# Side-chain replacements in a minibinder against a DUF2634 protein

The target is a DUF2634 domain-containing protein from Myxococcota, and the sequence may represent one domain of it. Its site combines helices, strands and loops, with hydrophobic patches bordered by polar residues.

Target: MSDSLGTDLKVEFFANGGADIAWGSGGPVTTTGLATLEQALILRLIISRGDLEELGHPRYGSQVKELIGEPLDRQNLELLRRYARQALKEDPRVEEVSSIVVRPRRSPPGVVELEATVVASTGDTLSLGVSVDLG

Starting binder, 76 residues: MSLEEQLIEIQKRFQKEFRKNSPKMSEEEKLELVKRYQEEFKKKVEEYGAEKDPDVIHLAAIFHVVIMHELGEPIN

Folding the sequences together gives this model.
């Protein structure tokens, strides 16, 4: 019935004041669960694949880190989209990744804005964004 | 001892204490333990002013997933 006992599990480490990765505020599971799913998907993009091997989750995370220091050409931006898609699809609550848009920033150079739109297993649509410093 | 090593130590101490004590703990007590370690982690980051350091953000993300794992929340 009520499953709100998961309160205060949200990450409270960093205040979001703008363009940085937003950690959800502490709080209970929402009726849709979309805020919880958004946080989980952001974590999958931030964490490098392999980092959680000792917890039994060797494939959790992304390969986005492999693009650090690489030129932001068409091929590497396509790899970025592919790596992000792979990471998001690993979450069992994700039915479909309907789009990923990557936009390199002009200033500062080396930063890419990534915006993903995801269809959850509930049928709900969720959009999330992260800034990735590839410089 | 670097900030990163201190943050990893906080995470590992949380896991050790949580695993040792969780069979005897209510859900409220488990959440209280989680909150204490989250606050310790946060305080250490603030002490160094490292809230926007990418390596620190990476470690914070890992710590959050570790907490979910220990609480039995679905990860994958």

All structures and binding outcomes here come from computation, not experiment. The binder initially engages the site mainly through helix 3 and the loop after it. Replacements always refer to the binder, and each variant is compared with its parent, the best design so far.

## Helix 2 and the end of helix 3

In Q38→H/L71→W, Q38 has no steady target contact to give up, while L71 grazes target L9. Our calculations indicate that the pair disfavors complex formation. No reliable pose emerges, so the contacts cannot explain the loss.

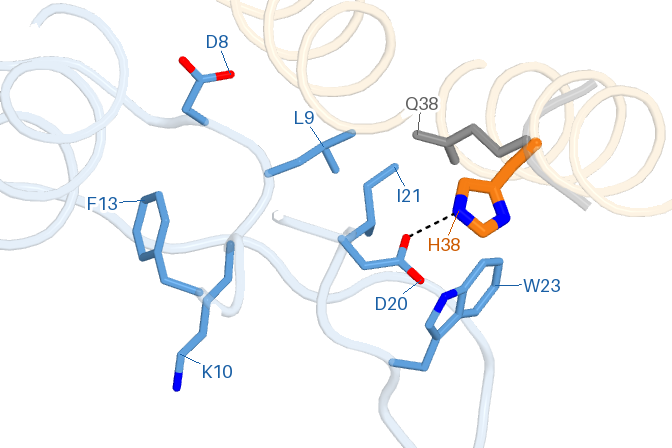
Q38→H near target D20, I21 and W23, with the old side chain gray, the new one orange and target residues blue. These views use one predicted model apiece and draw its polar contacts as dashes; the text follows the consensus of the predictions, so the two can differ.

H69→D/I75→V alters H69, which rests on target L55, and I75, which lies against target H57 and Y60. With these replacements, binding is expected to weaken. D69 hydrogen-bonds to target H57 and V75 keeps its partners, but A61 leaves target I46. A carboxylate may be a poor substitute for a ring beside leucine, although the smaller valine could also contribute.

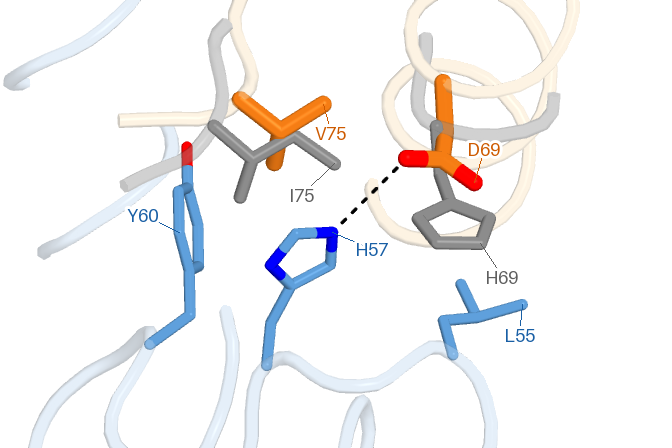
H69→D/I75→V with target L55, H57 and Y60.

E39→A shortens a helix 2 residue with no persistent target contact. Predicted recognition of the target is essentially intact. A39 also stays clear, suggesting that this side chain matters little, while I67 gains contact with target I21.

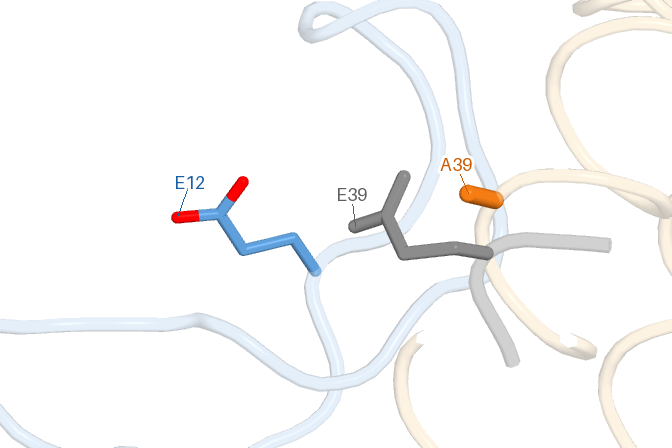
E39→A near target E12.

## The middle of helix 3

I62→V trims a side chain that meets target I47 and D51. According to the prediction, this variant binds about as well as the parent. The pose shifts and V62 retains only I47, so isoleucine's contact with D51 seems dispensable.

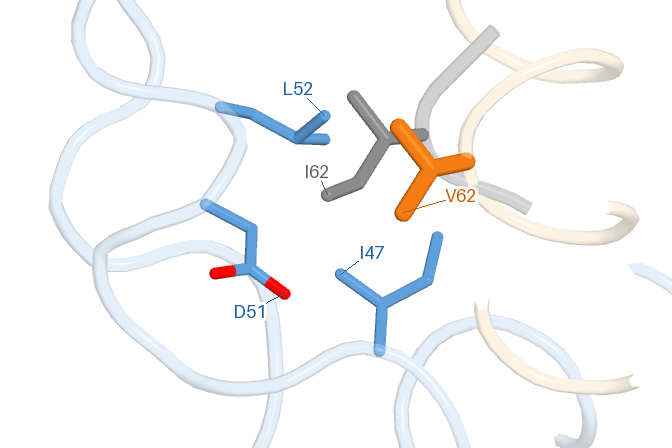
I62→V with target I47, D51 and L52.

K52→D/H64→Y changes K52, a loop residue without a steady partner, and H64, which contacts target V11 and L43 and hydrogen-bonds to target Q39. With both in place, the modelled complex is about as stable as before. The binder docks differently: D52 remains free, while Y64 lies against target I47, D51 and L52 and hydrogen-bonds to D51. The new contacts may simply offset the old.

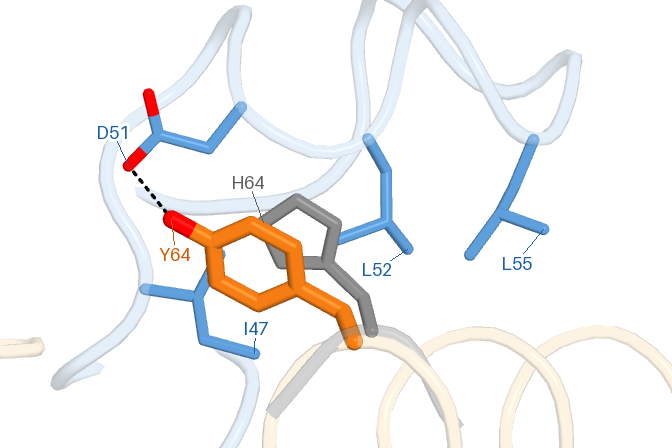
H64→Y with target I47, D51 and L52, the old binder overlaid on the new pose.

A60→L/F63→Y enlarges A60, which brushes target W23, and adds a hydroxyl to F63, which has no lasting target contact. Our calculations indicate that the pair strongly disfavors complex formation. No dependable pose remains. Leucine may crowd the interface, or the hydroxyl may disturb the binder's own packing.

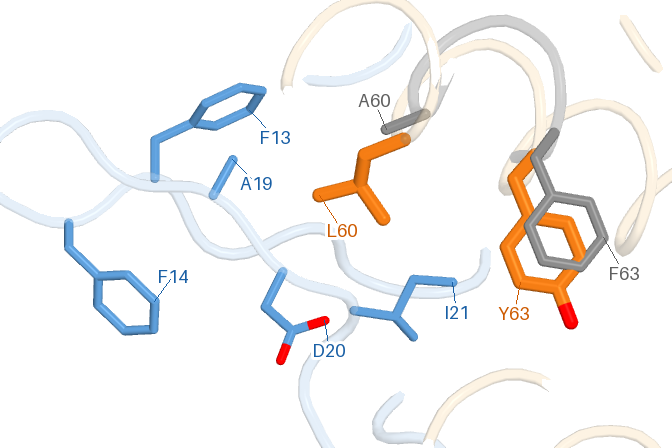
A60→L/F63→Y near target F13, F14, A19, D20 and I21.

A61→V/V65→F adds bulk where A61 meets target I46 and I47, and V65 meets target I47 and L52. Binding is expected to persist largely unchanged. Both new residues also reach target L43, and F65 touches target Y60. I67, I75 and N76 gain contacts too. The hydrophobic patch apparently accommodates this bulk, but the contacts do not explain why it brings no benefit.

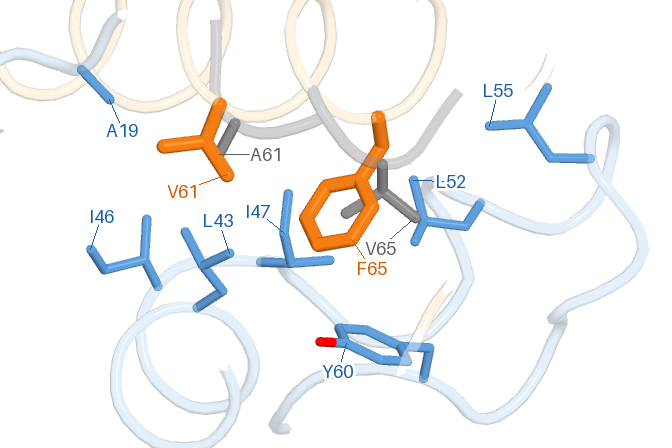
A61→V/V65→F with target L43, I46, I47, L52 and Y60.

K12→R/A61→F replaces K12, which lightly touches target E54, and again the alanine against target I46 and I47. Predicted recognition is far poorer, and no pose can be trusted. A space that accepts valine may be too tight for a phenyl ring, though the arginine's effect is not separated.

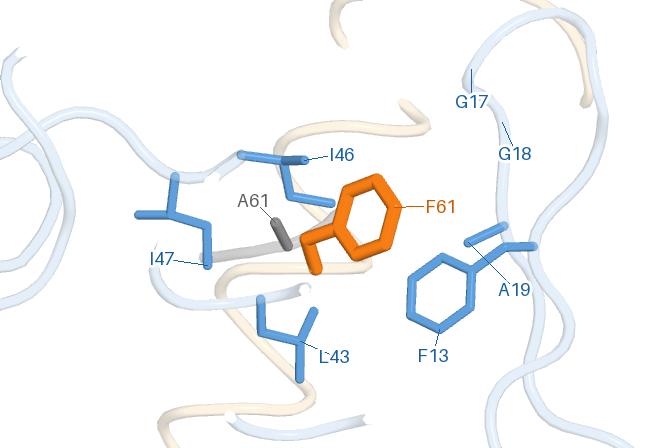
A61→F near target L43, I46 and I47.

## The ends of helix 3 and their loops

I57→V/N76→I changes two marginal contacts, I57 with target I46 and N76 with target R44 and P92. According to the prediction, the variant binds much like the parent. V57 skims target G18 and I46, while I76 rests on P92 and forms a backbone hydrogen bond to R44. I67 gains target I21 as A61 loses I46, so these changes may balance.

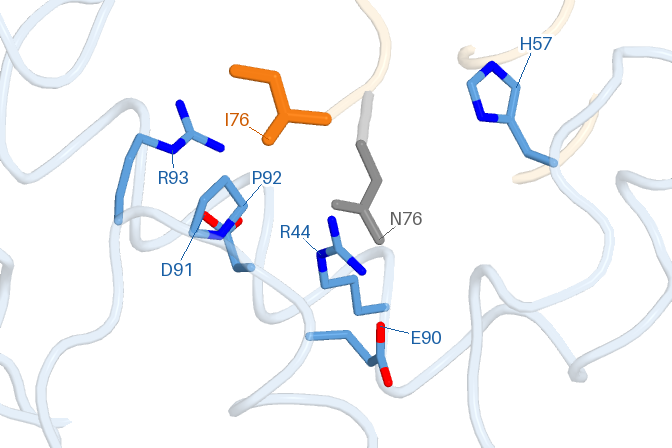
N76→I with target R44, P92 and R93.

K52→E/I57→N reverses the charge of the unengaged K52 and puts an amide where I57 grazes target I46. The modelled complex is less stable. In a shifted pose, E52 just reaches target N16, N57 lies against target G18, and I62 loses target I47. Since valine was tolerated at 57 and aspartate at 52, polarity at 57 is the likelier cause.

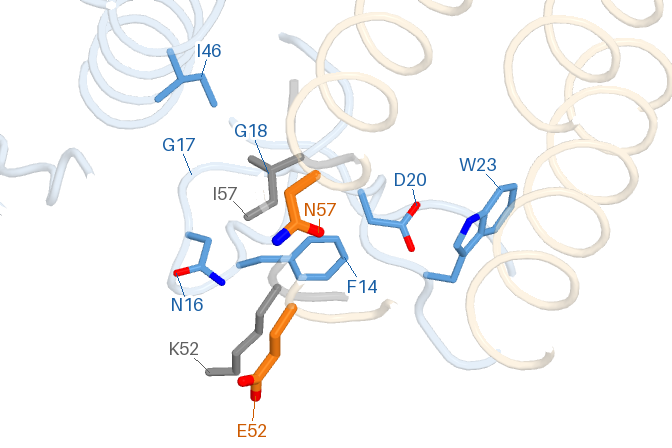
K52→E/I57→N with target N16, G18 and I46.

E73→F replaces a loop glutamate that has no steady target contact. Our calculations indicate that it favors complex formation, and it becomes the parent. F73 lies across target T7, D8 and L9. H64 now touches L9 and hydrogen-bonds to its backbone, and I67 meets target I21, although A61 loses target I46. The ring probably helps by covering this strand while removing a negative charge near D8.

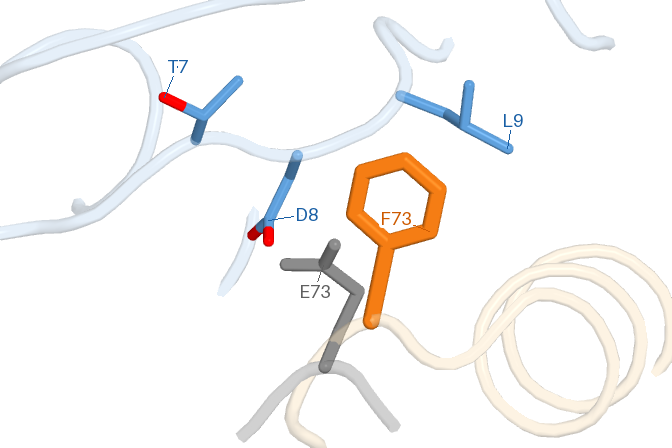
E73→F with target T7, D8 and L9.

I62→K/H64→Y alters I62, against target I47 and D51, and H64, which contacts target L9 and V11 and bonds to the L9 backbone. Binding is expected to strengthen, and both replacements are carried forward. K62 lies along target D51 and L52 and hydrogen-bonds to the D51 backbone. Y64 keeps the L9 bond, adds one to target Q39, and fits against target V11, I21 and L43. H58, A60 and A61 gain contacts, while Q38 and I67 lose theirs with target D20 and I21, respectively.

Lysine plausibly suits the acidic surroundings, and tyrosine offers a larger ring that can still hydrogen-bond. Neither is tested alone, and tyrosine's earlier neutral showing suggests that its value depends on context.

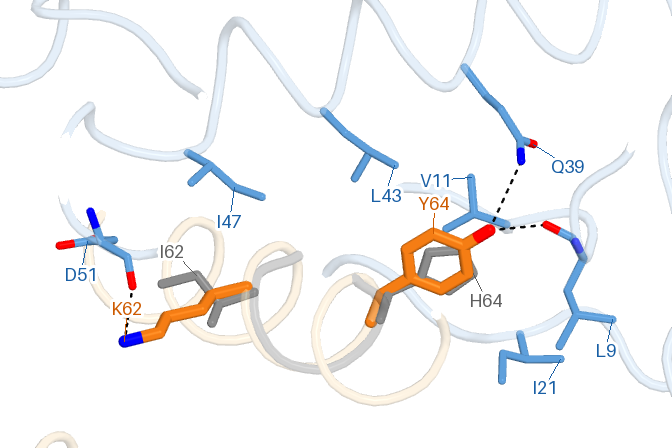
I62→K/H64→Y with target L9, V11, I21, Q39, L43 and D51.

## The rim of the interface

L31→V/E51→L changes L31, against target W23 and P28, and E51, against target N16 and G17. Predicted recognition is poorer. V31 keeps its partners, but L51 retains only N16. V34, Q38 and K52 gain contacts, whereas I57 loses target F14 and H58 loses target S48 and its hydrogen bond to target D51. Leucine may suit the polar loop poorly and unsettle helix 3, though valine could share responsibility.

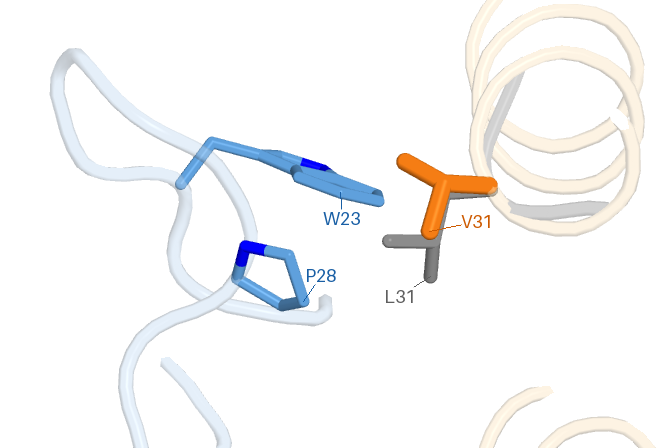
L31→V with target W23 and P28.

V34→Y/F73→N enlarges V34, which skims target I21 and W23, and removes the ring covering target T7, D8 and L9. According to the prediction, the variant binds far worse than the parent, and it has no reliable pose. This fits the earlier benefit of F73, but tyrosine at 34 might also cause crowding.

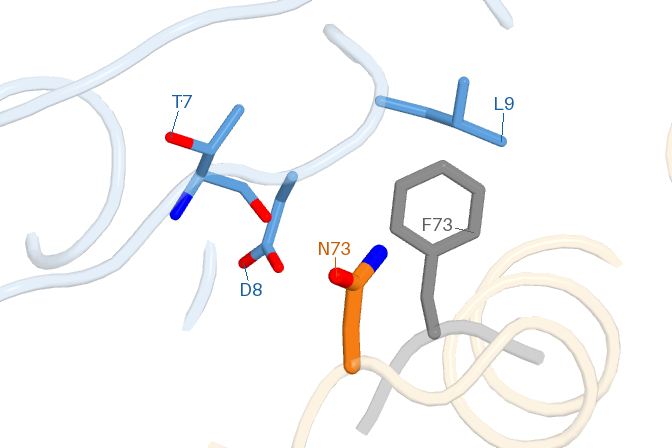
F73→N near target T7, D8 and L9.

E46→K/I75→R changes E46, which has no steady partner, and I75, against target H57 and Y60. The modelled complex is much less stable. K46 remains unengaged, while R75 leaves the aromatic pair and makes a backbone-to-backbone hydrogen bond with target T7. K62 loses target L52, and N76 loses target R44 and R93. Arginine probably dislodges the tail from this partly basic region, although the charge reversal at 46 may contribute.

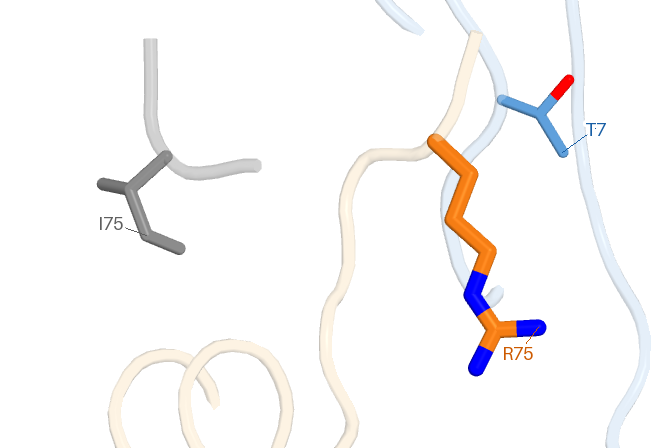
I75→R with target T7, the old binder overlaid on the new pose.

P54→F/H58→Q replaces P54, against target D133, and H58, which contacts target I47 and hydrogen-bonds to target S48 and D51. Our calculations indicate that the pair favors complex formation, and both are kept. F54 spans target V132 and D133. Q58 keeps a bond to S48, rests on target I46 and hydrogen-bonds to its backbone. V34, I57 and I67 gain contacts, while A61 loses I46. Wider coverage of the strand and a flexible amide could each help.

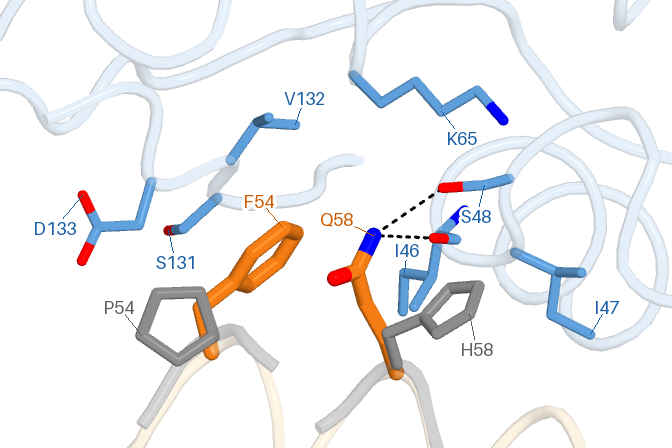
P54→F/H58→Q with target I46, S48, V132 and D133.

## The interface as a whole

The best design carries P54→F/H58→Q/I62→K/H64→Y/E73→F. Its predicted binding is far better than that of the start, and its interface is modelled with confidence.

Final binder: MSLEEQLIEIQKRFQKEFRKNSPKMSEEEKLELVKRYQEEFKKKVEEYGAEKDFDVIQLAAKFYVVIMHELGFPIN

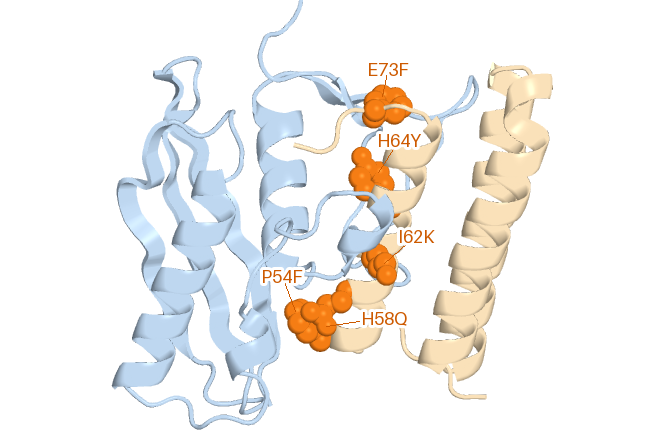
The final complex, target pale blue and binder pale orange, with side chains that differ from the start as orange spheres.

The predictions favor a hydrophobic face on helix 3, with binder I57, A61 and V65 covering target F14, I46, I47 and L52. Aromatic residues extend it: F73 on target D8 and L9, Y64 among target V11, I21 and L43, and F54 on target V132 and D133. Of these rings, only F73 shows its benefit in isolation. Polar side chains at 58 and 62 reach the backbone of target I46 and D51. Binder H69 rests on target L55, I75 on target H57 and Y60, and helix 2 on target W23.

The predictions also favor keeping positions 60 and 61 small and 57, 73 and 75 hydrophobic. Aspartate at 69 and leucine at 51 are likewise best avoided, although these cautions rest mostly on paired replacements.